Researcher: What is the target, and where does the binder sit?

Modeller: It is a FAS1-like dehydratase domain-containing protein from Halobacteria. A nanobody is modelled against a largely hydrophobic patch of its helices, bordered by strands and loops. The structures and binding outcomes are all predictions, with no measured affinities behind them.

Researcher: The target sequence is: MDVSLPPEEGDTYTYERTFTTEEVESFAELSHDDQPVHSVPDDEGRLMVQGLLTATLPTAIGSALGVLAYHMDNHFHRPVYTGEPITCETTLTDVEERDDRYDIRGENVCTNADGEEVLTGSFEGVVWKE

The starting nanobody, our first template, is: ELQLVESGGGLVQAGGSLTVSCAASGFTSSILLMGWSRQAPGKERELVAMILAGGIINYADTVEGRFTISRDNAKNTLYLQMNSLKPEDTAMYYCVAIALDGFKVSSPLEFYWGQGTQVTVSG

Numbering is sequential along each chain, and mutations are always in the binder. CDR3's V105 grazes target E16. Is binding stronger or weaker with V105->I?

Modeller: Neither; it is predicted to be about equal. I105 meets target M1, Y15 and A60 and makes backbone hydrogen bonds to Y15 and R17, with no evident benefit. Only an improvement replaces the template, so V105 stays.

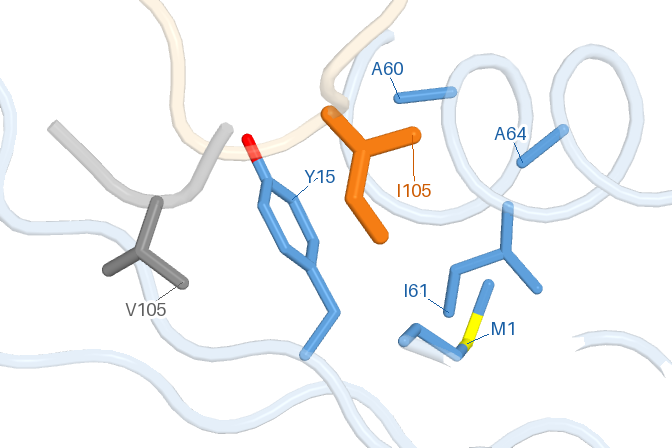
V105->I near target M1, Y15, A60 and A64, with the old side chain gray, the new orange and the target blue. Dashes in these pictures mark polar contacts in a single prediction; the text follows the consensus of the predictions, so the two can differ.

Researcher: In CDR2, L52 skims target L52, A55, T56 and T59, and I56 rests on target M72. CDR3's S107 has a backbone hydrogen bond to target R17. Would you agree that L52->V, I56->F and S107->W make a better binder?

Modeller: No, predicted binding is worse. No reliable pose emerges, so contacts cannot show which mutation is responsible.

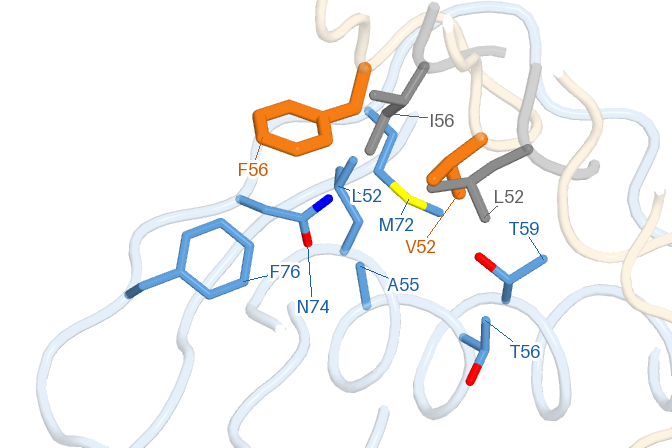
L52->V and I56->F near target L52, A55, T59 and M72.

Researcher: Could S107->E alone, at that backbone link to target R17, weaken the interaction?

Modeller: Unlikely; it is expected to stay similar. The bond persists, presumably because it does not depend on the side chain.

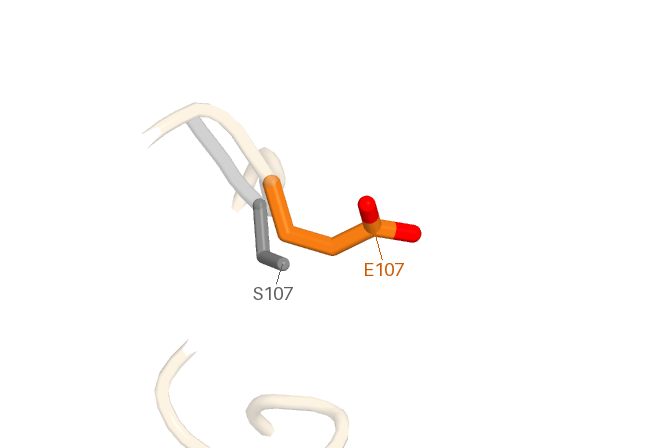
S107->E, with no target residue close enough to draw.

Researcher: CDR1's L32 lies against target T56, T59 and A60. Stronger or weaker with L32->N?

Modeller: Weaker, by prediction, and the pose is uncertain. A polar amide probably suits those methyl-bearing helix residues less than leucine does.

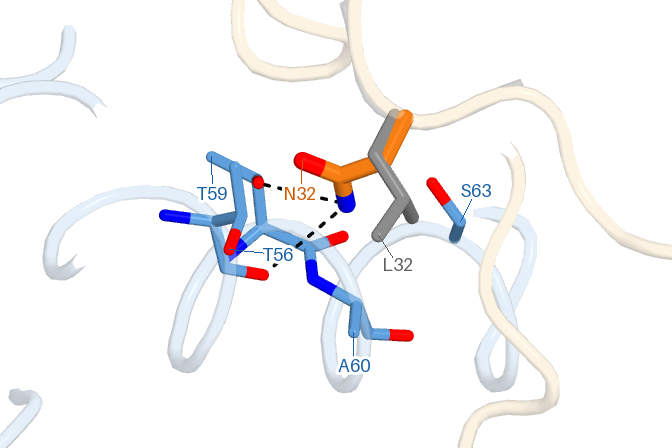
L32->N near target T56, T59, A60 and S63.

Researcher: CDR2's A53 brushes target T59 and A69. Suppose I claim A53->G improves binding.

Modeller: I agree; it is predicted to bind better and becomes the template. G53 only grazes target T59. Binder L100 gains target Y15, while binder M50 and N58 lose packing on target F27 and L52, respectively. Those contacts hardly explain it; glycine may let the loop relax.

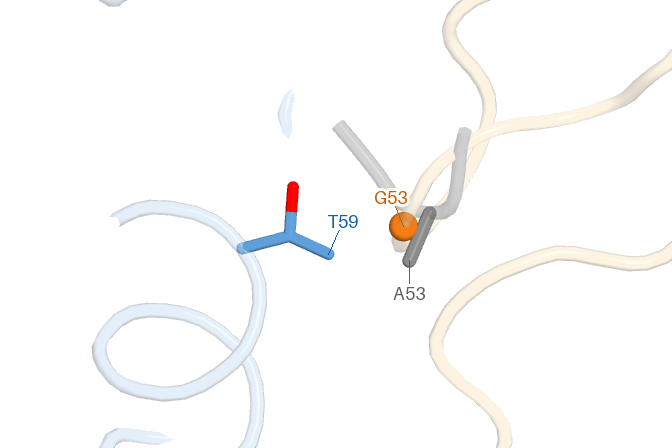
A53->G beside target T59.

Researcher: CDR2's N58 now skims target L52, and CDR3's S106 has no lasting contact. Could N58->Y with S106->N weaken binding?

Modeller: Unlikely; the pair is predicted to strengthen it, and both join the template. Y58 packs against target L52, and N106 hydrogen-bonds to target T18's backbone. Either the ring's broader surface or the amide's longer reach could be responsible.

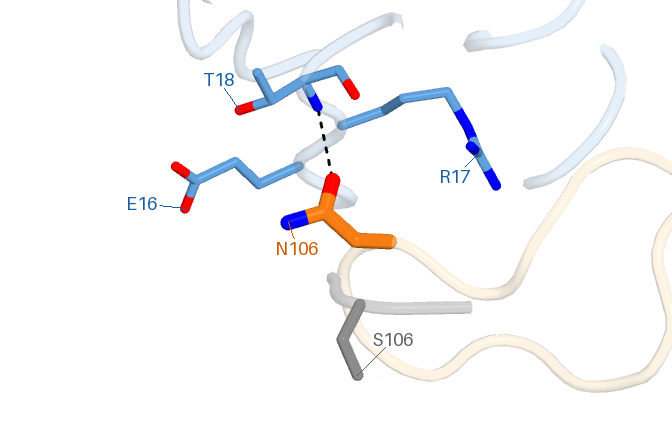
S106->N near target E16, R17 and T18.

Researcher: CDR1's S30 hydrogen-bonds to target S63, and CDR3's L100 leans on target Y15. Stronger or weaker with S30->K and L100->W?

Modeller: Predicted weaker. K30 loses the bond. W100 touches target Y15 and A60, while binder F103 loses target A60 and S63. The missing bond or crowding by tryptophan could explain it.

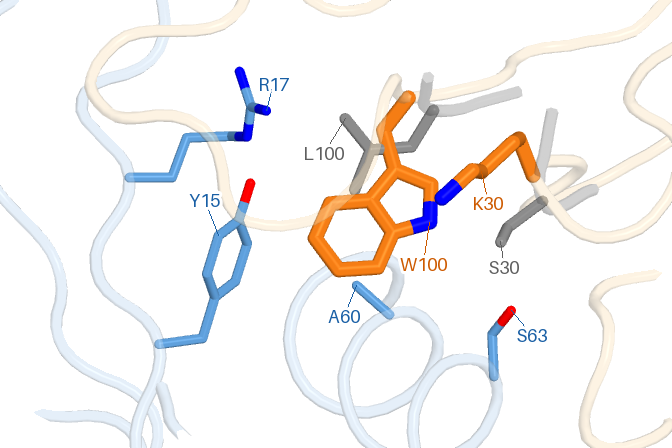
L100->W and S30->K near target Y15, R17, A60 and S63.

Researcher: Binder L32 covers target T56, T59 and A60, while CDR2's G54 barely reaches target A69 and M72. L32->H with G54->Y binds better: agree or disagree?

Modeller: Disagree; it is computed to bind far worse. H32 hydrogen-bonds to target T59 but leaves T56, and Y54 spreads over target T59, G62, V67, A69 and M72. Binder S30 loses its bond. Burying polar histidine may be costly, though tyrosine could share the blame.

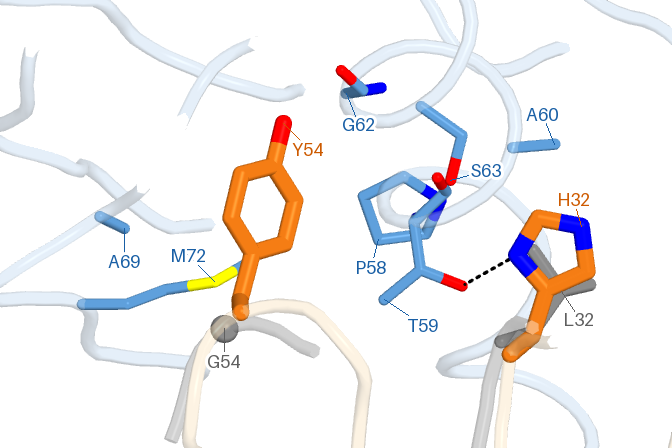
G54->Y and L32->H near target T59, A60, G62, A69 and M72.

Researcher: CDR2's M50 contacts target F27, and binder L100 contacts target Y15. Could M50->S with L100->W weaken the interaction?

Modeller: Yes, that is the prediction. S50 merely brushes target L52. W100 again reaches target A60 as binder F103 loses it, suggesting competition, but removing methionine's hydrophobic bulk may also matter.

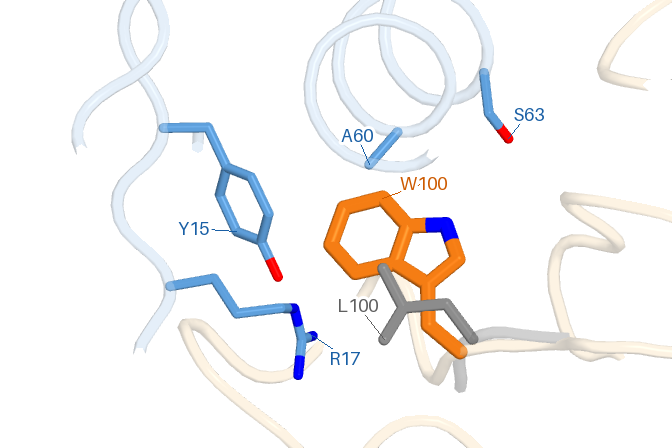
L100->W near target Y15, R17, A60 and S63.

Researcher: Binder G54 sits by target A69 and M72, and binder S107 bonds to target R17. Stronger or weaker with G54->W and S107->D?

Modeller: Neither; modelled binding is about equal. W54 lies on target L68 and A69, and D107 keeps the backbone bond. Position 54 apparently has room for bulk.

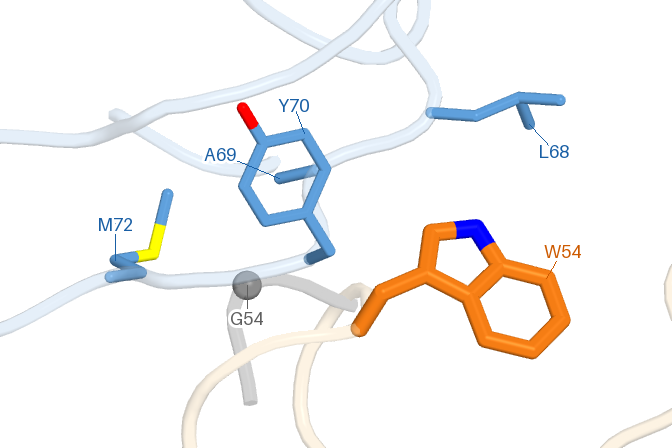
G54->W near target L68, A69, Y70 and M72.

Researcher: Binder L52 packs against target A55, G54 skims target A69 and M72, and V105 grazes target E16. Do you agree that L52->F, G54->D and V105->P improve binding?

Modeller: No, it is predicted to be about equal. F52 contacts target L52, A55 and T59, D54 bonds backbone to backbone with target A69, and P105 stays peripheral. Binder S30 and R45 lose hydrogen bonds, perhaps cancelling the gains.

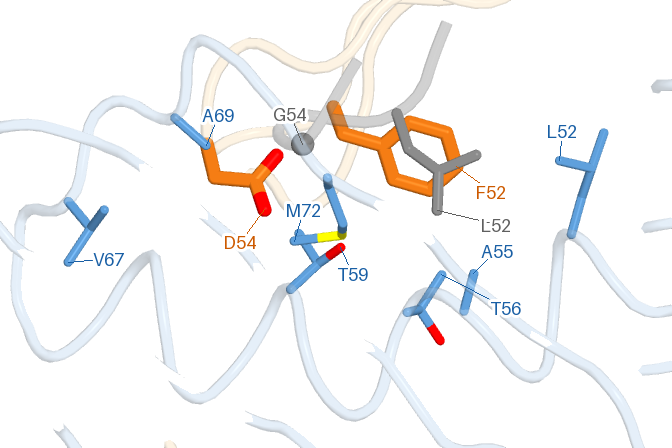
L52->F and G54->D near target L52, A55, T59 and A69.

Researcher: CDR3's F111 rests on target E23, S26 and F27. Could F111->Q weaken binding?

Modeller: Yes, weakening is expected. Q111 hydrogen-bonds to target S26 and touches target L30, which probably cannot replace aromatic packing against target F27.

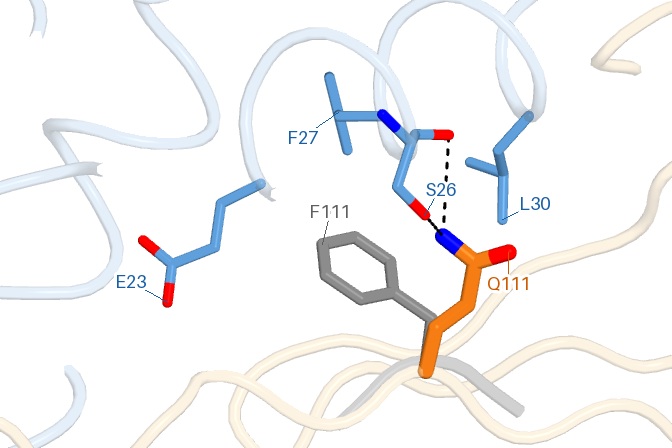
F111->Q near target E23, S26, F27 and L30.

Researcher: CDR3's L109 nestles among target R17, F19 and E23, with a backbone bond to the last. Stronger or weaker with L109->E?

Modeller: Far weaker, by prediction. E109 keeps that bond, forms a salt bridge with target R17 and hydrogen-bonds to target T56, but loses target F19. Stripping water from a carboxylate likely costs more than those bonds return.

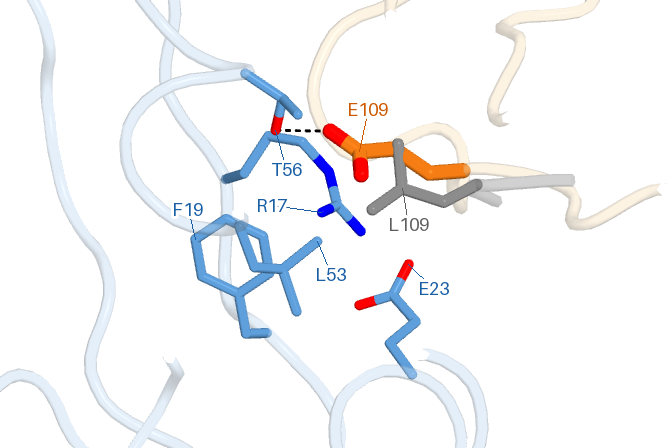
L109->E near target R17, F19, E23, L53 and T56.

Researcher: CDR3's F103 packs against target M1, A60, S63 and A64. F103->G makes a better binder: agree or disagree?

Modeller: Disagree; predicted binding is worse. G103 holds no steady contact, and binder S30 loses its bond. Binder V105 picks up target Y15 and R17, apparently too little to replace the ring.

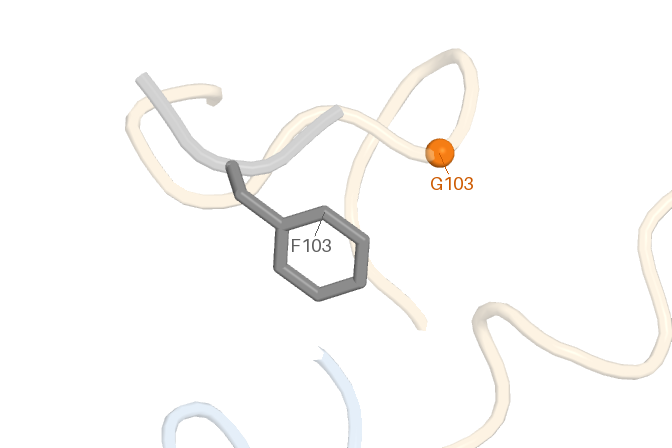
F103->G, with no target residue near enough to show.

Researcher: Binder I56 lightly touches target L52, M72 and N74. Could I56->G weaken binding when F103->G also removes that ring?

Modeller: Yes, the pair is predicted to. Neither glycine keeps a contact. Since F103->G is unfavorable alone, the effect of I56->G is unclear.

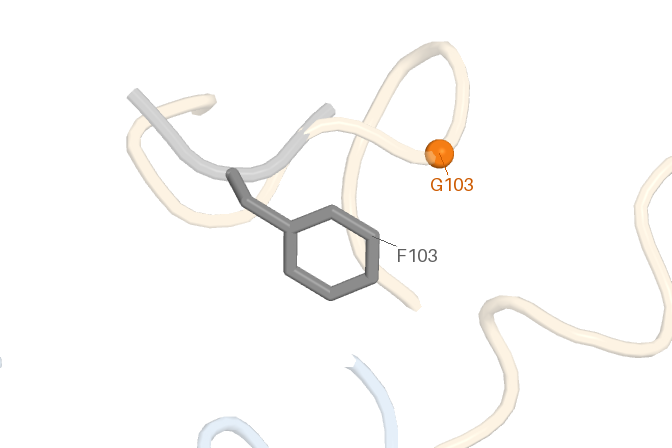
F103->G in the double-glycine design, with no target residue in range.

Researcher: Binder G54 brushes target A69 and M72, binder L100 leans on target Y15, and binder S107 has its backbone bond to target R17. Stronger or weaker with G54->R, L100->Y and S107->R?

Modeller: Weaker, as computed. R54 meets target L68, and Y100 and R107 keep their partners, but binder S30 and F103 lose target S63, and binder L109 loses target F19. Crowding or positive charge near target R17 may contribute.

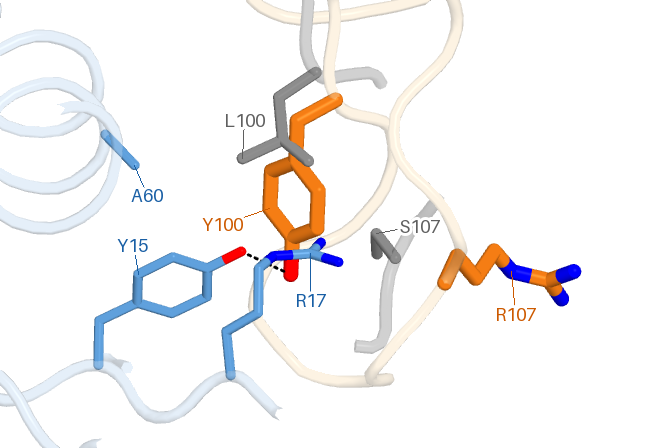
L100->Y and S107->R near target Y15, R17 and A60.

Researcher: Binder F103 covers target M1, A60, S63 and A64, and binder N106 bonds to target T18's backbone. Would you agree that F103->G with N106->S binds better?

Modeller: No, it is predicted to bind worse. G103 is out of contact, and S106 only skims target Y15 and R17. Losing the ring may suffice to explain it.

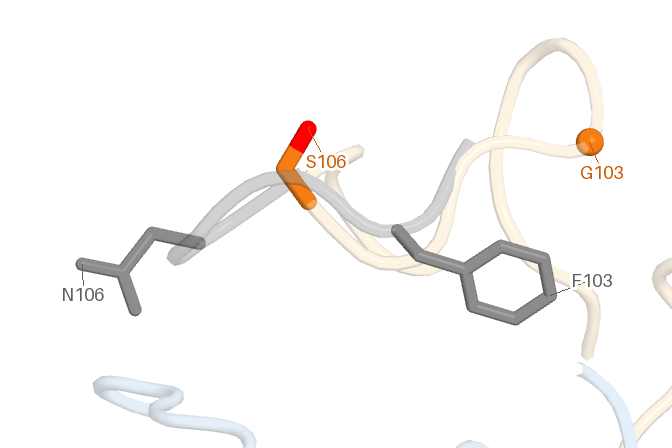
F103->G and N106->S, with no target residue close enough to draw.

Researcher: Binder G54 skims target A69 and M72, CDR3's G102 has no lasting contact, and V105 grazes target E16. Could G54->D, G102->S and V105->P weaken the interaction?

Modeller: Unlikely; they are predicted to strengthen binding and enter the template. D54 rests on target L68, S102 and P105 brush target Y15, and binder I56 regains target M72. Proline may steady CDR3, but no single mutation can take the credit.

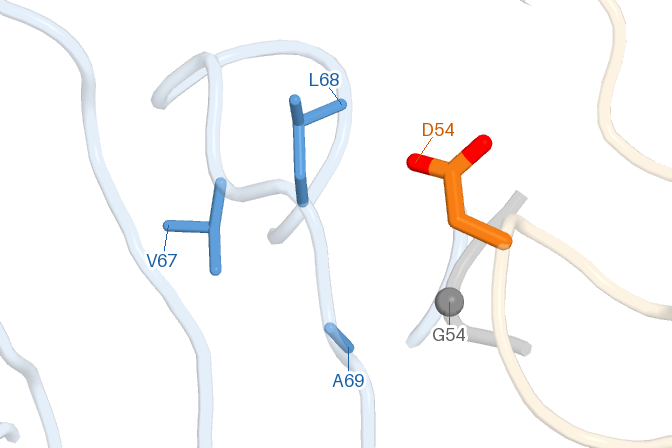
G54->D near target V67, L68 and A69.

Researcher: Which design is best overall?

Modeller: That one, carrying A53->G, G54->D, N58->Y, G102->S, V105->P and S106->N. It is predicted to bind far better than the start, with moderate confidence in its interface. Its sequence is: ELQLVESGGGLVQAGGSLTVSCAASGFTSSILLMGWSRQAPGKERELVAMILGDGIIYYADTVEGRFTISRDNAKNTLYLQMNSLKPEDTAMYYCVAIALDSFKPNSPLEFYWGQGTQVTVSG

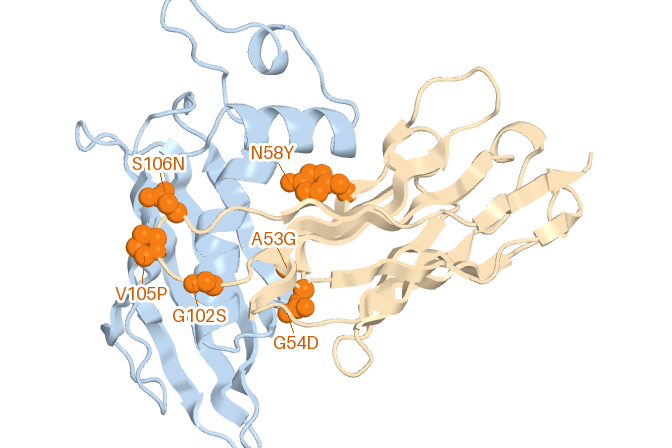
The final complex, with the target pale blue, the binder pale orange and changed side chains as orange spheres.

Researcher: What does this target want from a binder?

Modeller: The predictions favor hydrophobic side chains at the central contacts: binder L32 on target T56, T59 and A60, F103 on target A60 and A64, L109 on target F19, and F111 on target F27. Around these, binder S30 hydrogen-bonds to target S63, and binder N106 and S107 to the target's E16 to T18 stretch. Glycine is favored at binder position 53, while 54, 105 and 107 accept some variety.

They disfavor polar replacements at binder positions 32, 109 and 111, even when new bonds form, and loss of the ring at 103. Aromatics at 100 are suspect too, though they appear only alongside other mutations.